A helical minibinder against a Spirosoma LytTR-type domain

Our starting design is a 63-residue minibinder that lays two helices against the loops and strands of its target, an HTH LytTR-type domain-containing protein from Spirosoma.

Here is the target: MIPAIGITTRSIKVPGLEIPVLLNSIIRLQGDSNYTWLHLTAGVRPMLIAKNLKWFEDMIPEFVRVHKSELINPSFVQKYSAYNSTTLEVSLPNKHTVKVSRRRIDAVLIKLKHHRTNLC

And here is the starting binder: QHYSKAFIDRFLKYFNKLAIYAQRSGDPKLIAAYNELQDLSFDDMKKTLKALVKTVKEVEAAQ

The binder's first helix lies across target residues L17 to P20 and reaches T41 and M47, while its second follows the target loop from A42 to P46. Nothing here is measured in a lab: structures are computed, and each effect is judged from the modelled interface. We build each mutant on the best design so far, the incumbent, and compare the two.

We begin with R24→V in the first helix, where the arginine hydrogen-bonds to the backbone of target P20. Predicted binding moves downward relative to the incumbent. The model cannot place this mutant reliably, perhaps because valine's side chain has no way to make that bond.

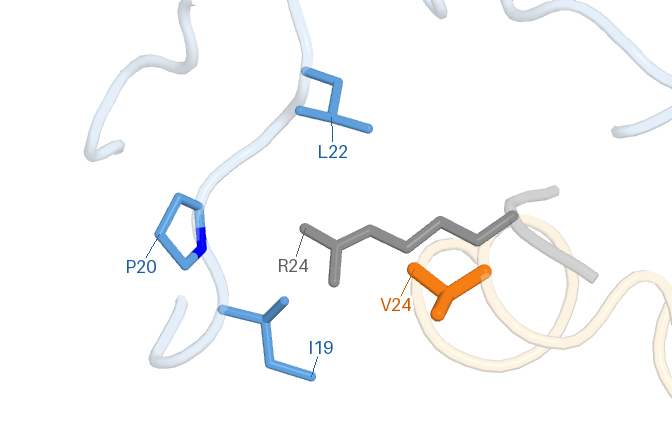
R24→V beside target I19, P20 and L22, with the old side chain gray, the new one orange and target residues blue. These views use one predicted model apiece and draw its polar contacts as dashes; the description keeps to bonds found in a majority of the models.

Next door we try Q23→Y. The glutamine rests against target S25 and V44 and hydrogen-bonds to T41. Computed affinity falls. No dependable binding geometry emerges, and the ring may be too bulky for this spot.

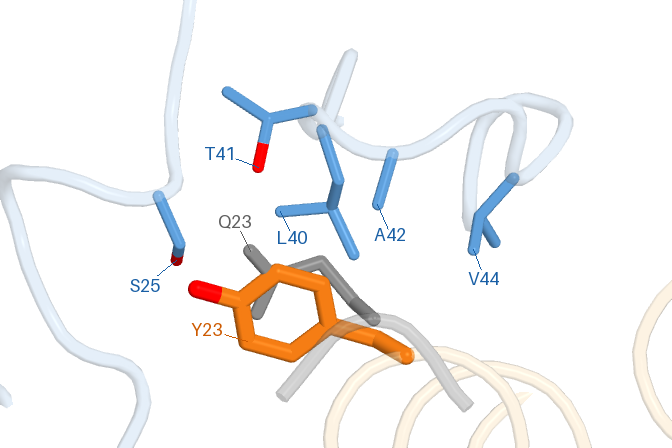
Q23→Y among target S25, L40, T41, A42 and V44.

R24→M puts a long, flexible side chain in place of the arginine that bonds to target P20. This mutant is predicted to perform worse than the incumbent. Its placement is uncertain, but taken with valine, it suggests that length cannot replace a hydrogen-bond donor.

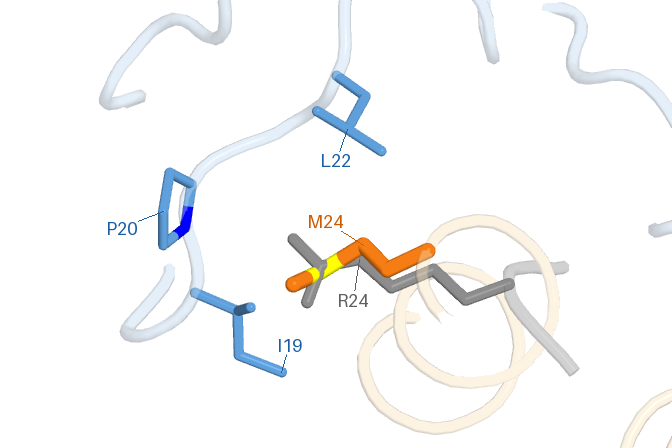
R24→M beside target I19, P20 and L22.

A19→M enlarges a first-helix alanine that touches target M47. Per the model, binding declines. The complex is poorly defined, plausibly because the helix sits too close to the target to fit methionine.

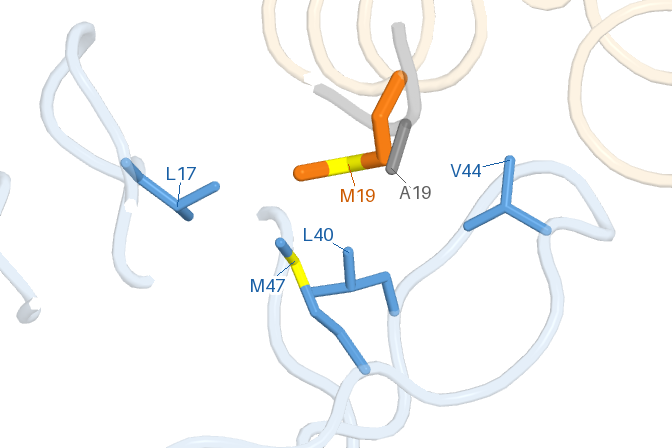
A19→M near target L17, L40, V44 and M47.

Q23→I offers a branched hydrophobic residue where glutamine meets target S25, V44 and T41. Expected affinity drops, with no clear docking arrangement. Since tyrosine also loses, the common cause may be removing glutamine's hydrogen bond to T41.

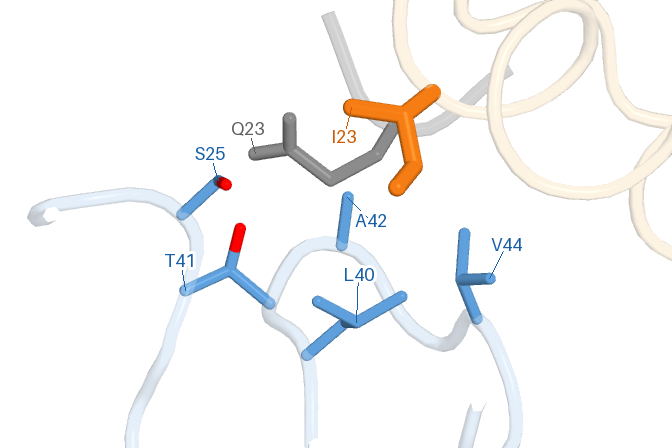
Q23→I among target S25, L40, T41, A42 and V44.

In the second helix, consider N35→R. The asparagine hydrogen-bonds to the backbone of target G43 and R45 and leans on R45. The mutant fares worse in the prediction. It finds no convincing position, and arginine is probably too long to recreate those close bonds.

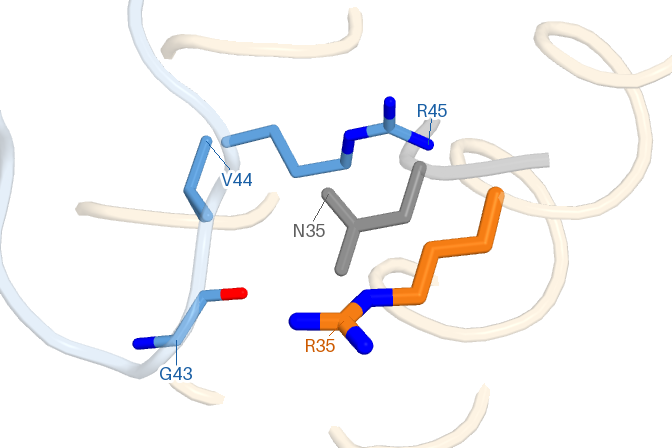
N35→R, overlaid on the earlier design's pose, with target G43, V44 and R45.

N35→L stays near the size of the asparagine that bonds to target G43 and R45. Modelled binding moves downward. We get no trustworthy contacts, but the likely lesson is that similar size without polar atoms is insufficient.

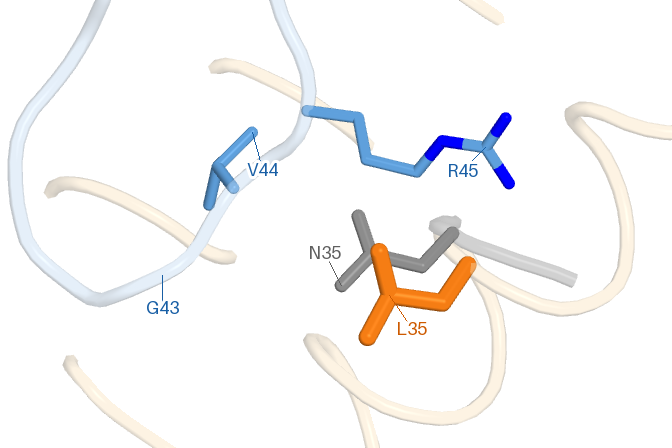
N35→L, overlaid on the earlier design's pose, with target G43, V44 and R45.

N35→F trades the same amide, beside target G43 and R45, for an aromatic ring. Predicted affinity falls. The binder's placement is unresolved, and extra hydrophobic surface apparently cannot pay for the missing hydrogen bonds.

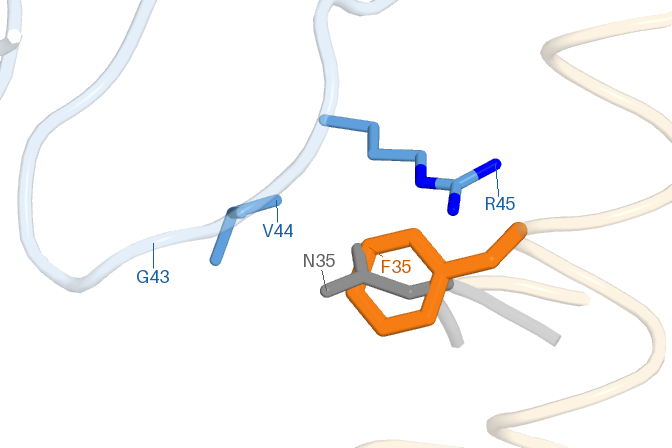
N35→F beside target G43, V44 and R45.

A33→K changes a second-helix alanine that makes no lasting contact with the target. The mutant is predicted to outperform the incumbent, and we carry it forward. Lysine makes no consistent contact either, so the interface does not explain the gain.

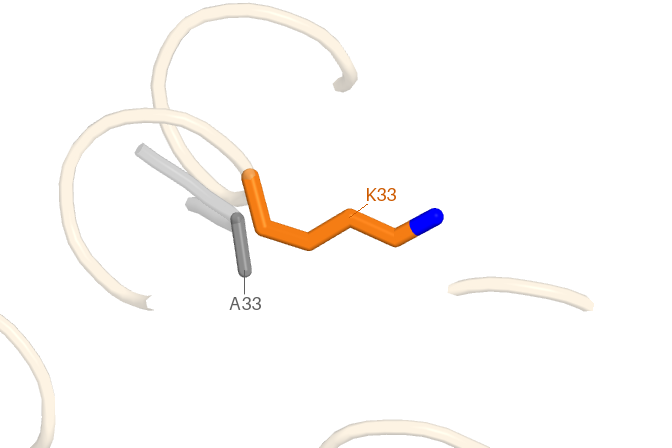
A33→K, with no target residue near enough to draw.

Further along that helix comes Q38→F. The glutamine lies against target R45 and hydrogen-bonds to the backbone of P46. Per the model, binding moves sharply upward, and this mutant becomes the incumbent. Phenylalanine gives up the hydrogen bond but nestles against target W37, R45 and P46. Tryptophan, proline and the arginine's hydrocarbon stem probably make a good bed for a flat ring.

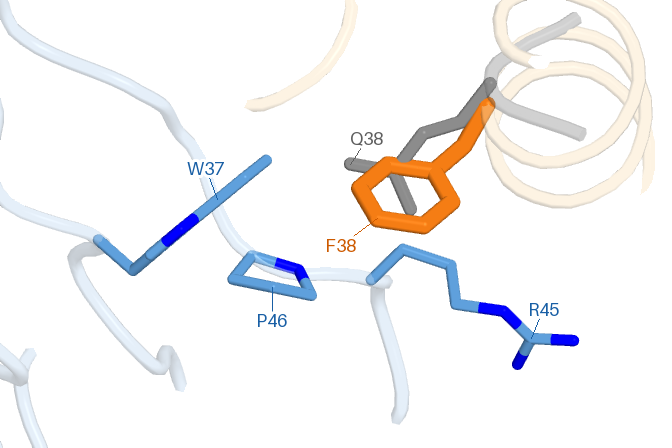
Q38→F with target W37, R45 and P46.

On this background we try N35→V, where asparagine still bonds to the backbone of target G43 and R45. Computed affinity falls steeply, and no reliable complex forms in the model. Valine lacks the amide and also tends to suit helices poorly, so both effects may contribute.

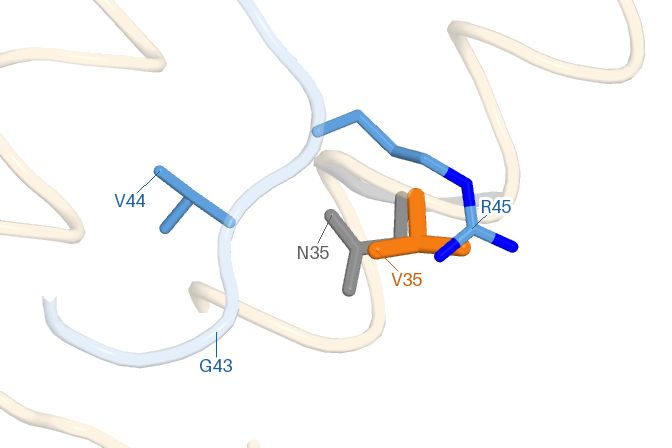
N35→V, overlaid on the earlier design's pose, with target G43, V44 and R45.

K46→E reverses a charge in the binder's third helix, at a lysine with no regular target partner. The mutant performs better in the prediction and takes over as incumbent. Glutamate has no regular partner either. A shift in charge balance could matter, but the contacts give no answer.

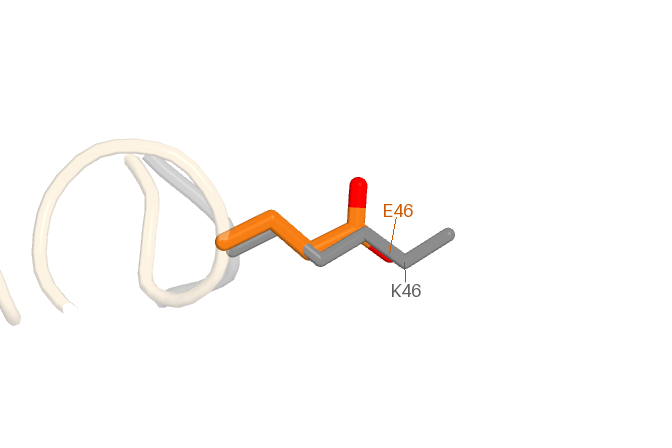
K46→E, with no target residue near enough to draw.

D39→H replaces a second-helix aspartate that forms a salt bridge with target R45. Predicted binding hardly moves, so we keep aspartate. Histidine only grazes R45, which suggests that this salt bridge contributes little overall.

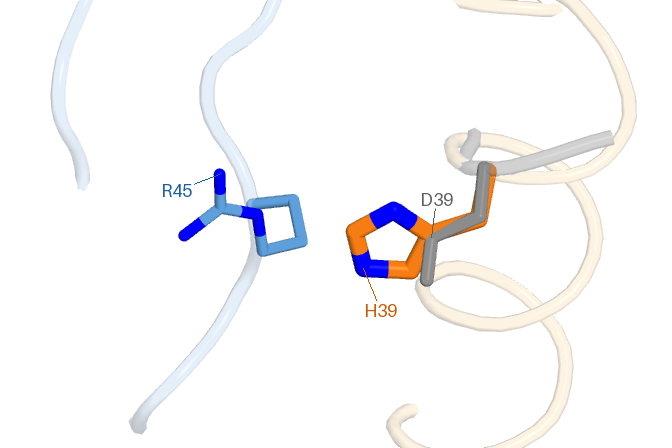
D39→H beside target R45.

Back in the first helix, I20→Y alters an isoleucine seated among target L17, I19 and M47. Expected affinity falls. Tyrosine retains only the I19 contact. Binder N16 also loses touch with target L17, and binder R24 loses its bond to target P20. The larger ring seems to unseat this stretch of helix.

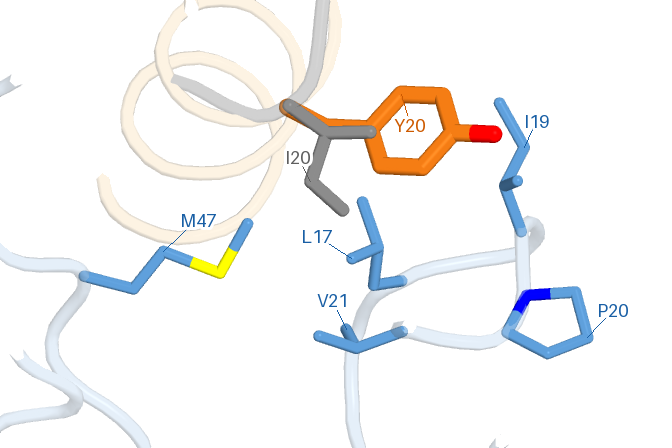
I20→Y among target L17, I19, P20, V21 and M47.

F38→Y adds a hydroxyl to the ring resting on target W37, R45 and P46. The mutant is predicted to perform about on par with the incumbent, and phenylalanine stays. Tyrosine touches the same residues, so the ring itself is probably what counts.

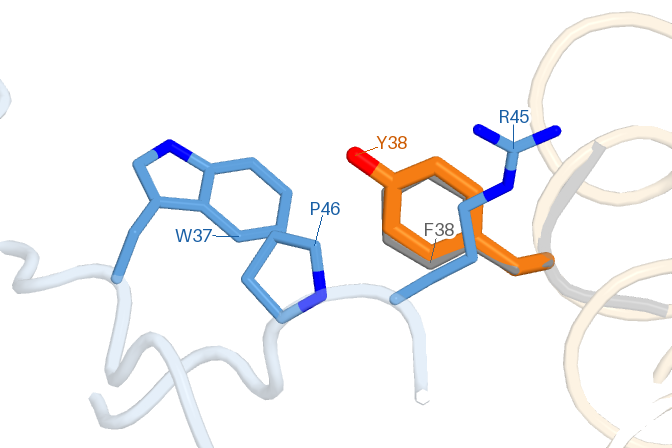
F38→Y with target W37, R45 and P46.

F15→Q replaces a first-helix phenylalanine that just brushes target P46. Modelled binding moves upward, and the swap is kept. Glutamine has no persistent target contact, while binder L12 lets go of target L48 and binder Q23 of target L40. Those losses do not explain the improvement, though a polar residue may suit a position so little engaged with the target.

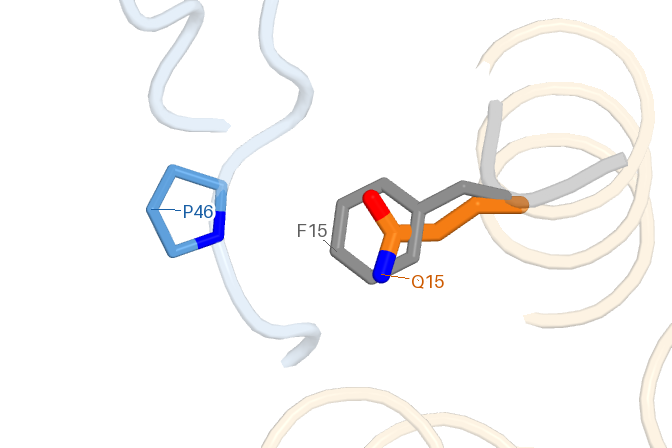
F15→Q near target P46.

N35→D keeps the shape but adds a charge, where asparagine bonds to the backbone of target G43 and R45 and touches V44 and R45. Predicted affinity falls. Aspartate holds its contacts with R45 and adds a salt bridge there, and binder Q23 regains target L40, but the G43 bond and V44 contact disappear. Aspartate's side chain cannot donate a hydrogen bond as asparagine's does, which likely costs more than the charge earns.

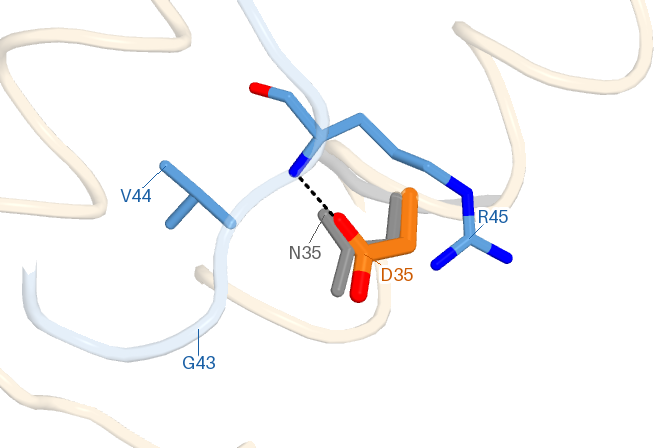
N35→D beside target G43, V44 and R45.

Now take A19→M on the present incumbent, whose alanine still sits against target M47. The mutant is predicted to perform far worse. The model settles on no credible arrangement, consistent with crowding here on both backgrounds.

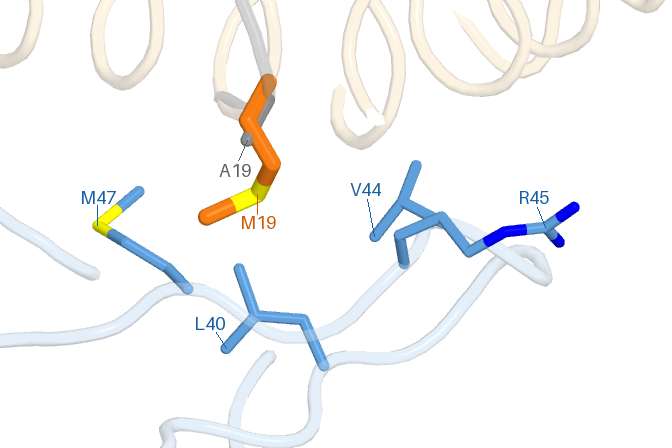
A19→M near target L40, V44, R45 and M47.

The best design of the series is therefore F15→Q + A33→K + Q38→F + K46→E. It has a confidently modelled interface and is predicted to bind far better than the start.

Here is its sequence: QHYSKAFIDRFLKYQNKLAIYAQRSGDPKLIAKYNELFDLSFDDMEKTLKALVKTVKEVEAAQ

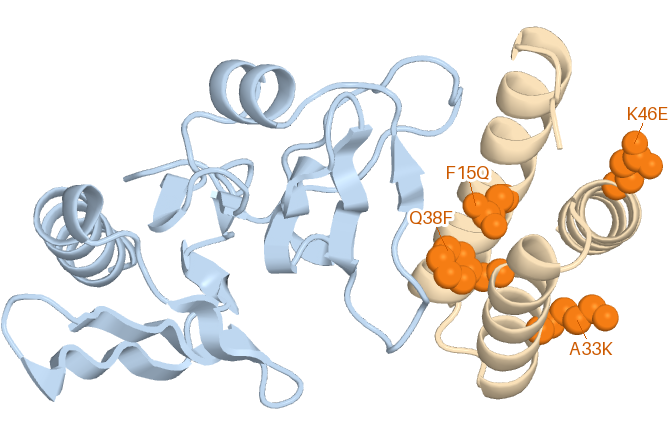
The whole final complex, with the target pale blue, the binder pale orange and side chains that differ from the start as orange spheres.

So what does this target want? Along the binder's first helix, the predictions favor a small alanine at 19 against target M47 and a compact hydrophobic isoleucine at 20 among target L17, I19 and M47. They also favor hydrogen bonds from binder Q23 to target T41 and from binder R24 to the backbone of target P20. Binder N16, K17, Y21, I31 and Y34 make further modelled contacts, but no swap tests them.

Along the second helix, the predictions favor asparagine at 35, bonding to the backbone of target G43 and R45, and an aromatic ring at 38 against target W37, R45 and P46. The charge at binder position 39 appears negotiable. Binder Q15, K33 and E46 are preferred for reasons the contacts leave open. On this computed evidence, avoid extra bulk at binder positions 19 and 20, and avoid trading the hydrogen-bonding side chains at 23, 24 and 35 for hydrophobic ones or, at 35, even for charged ones.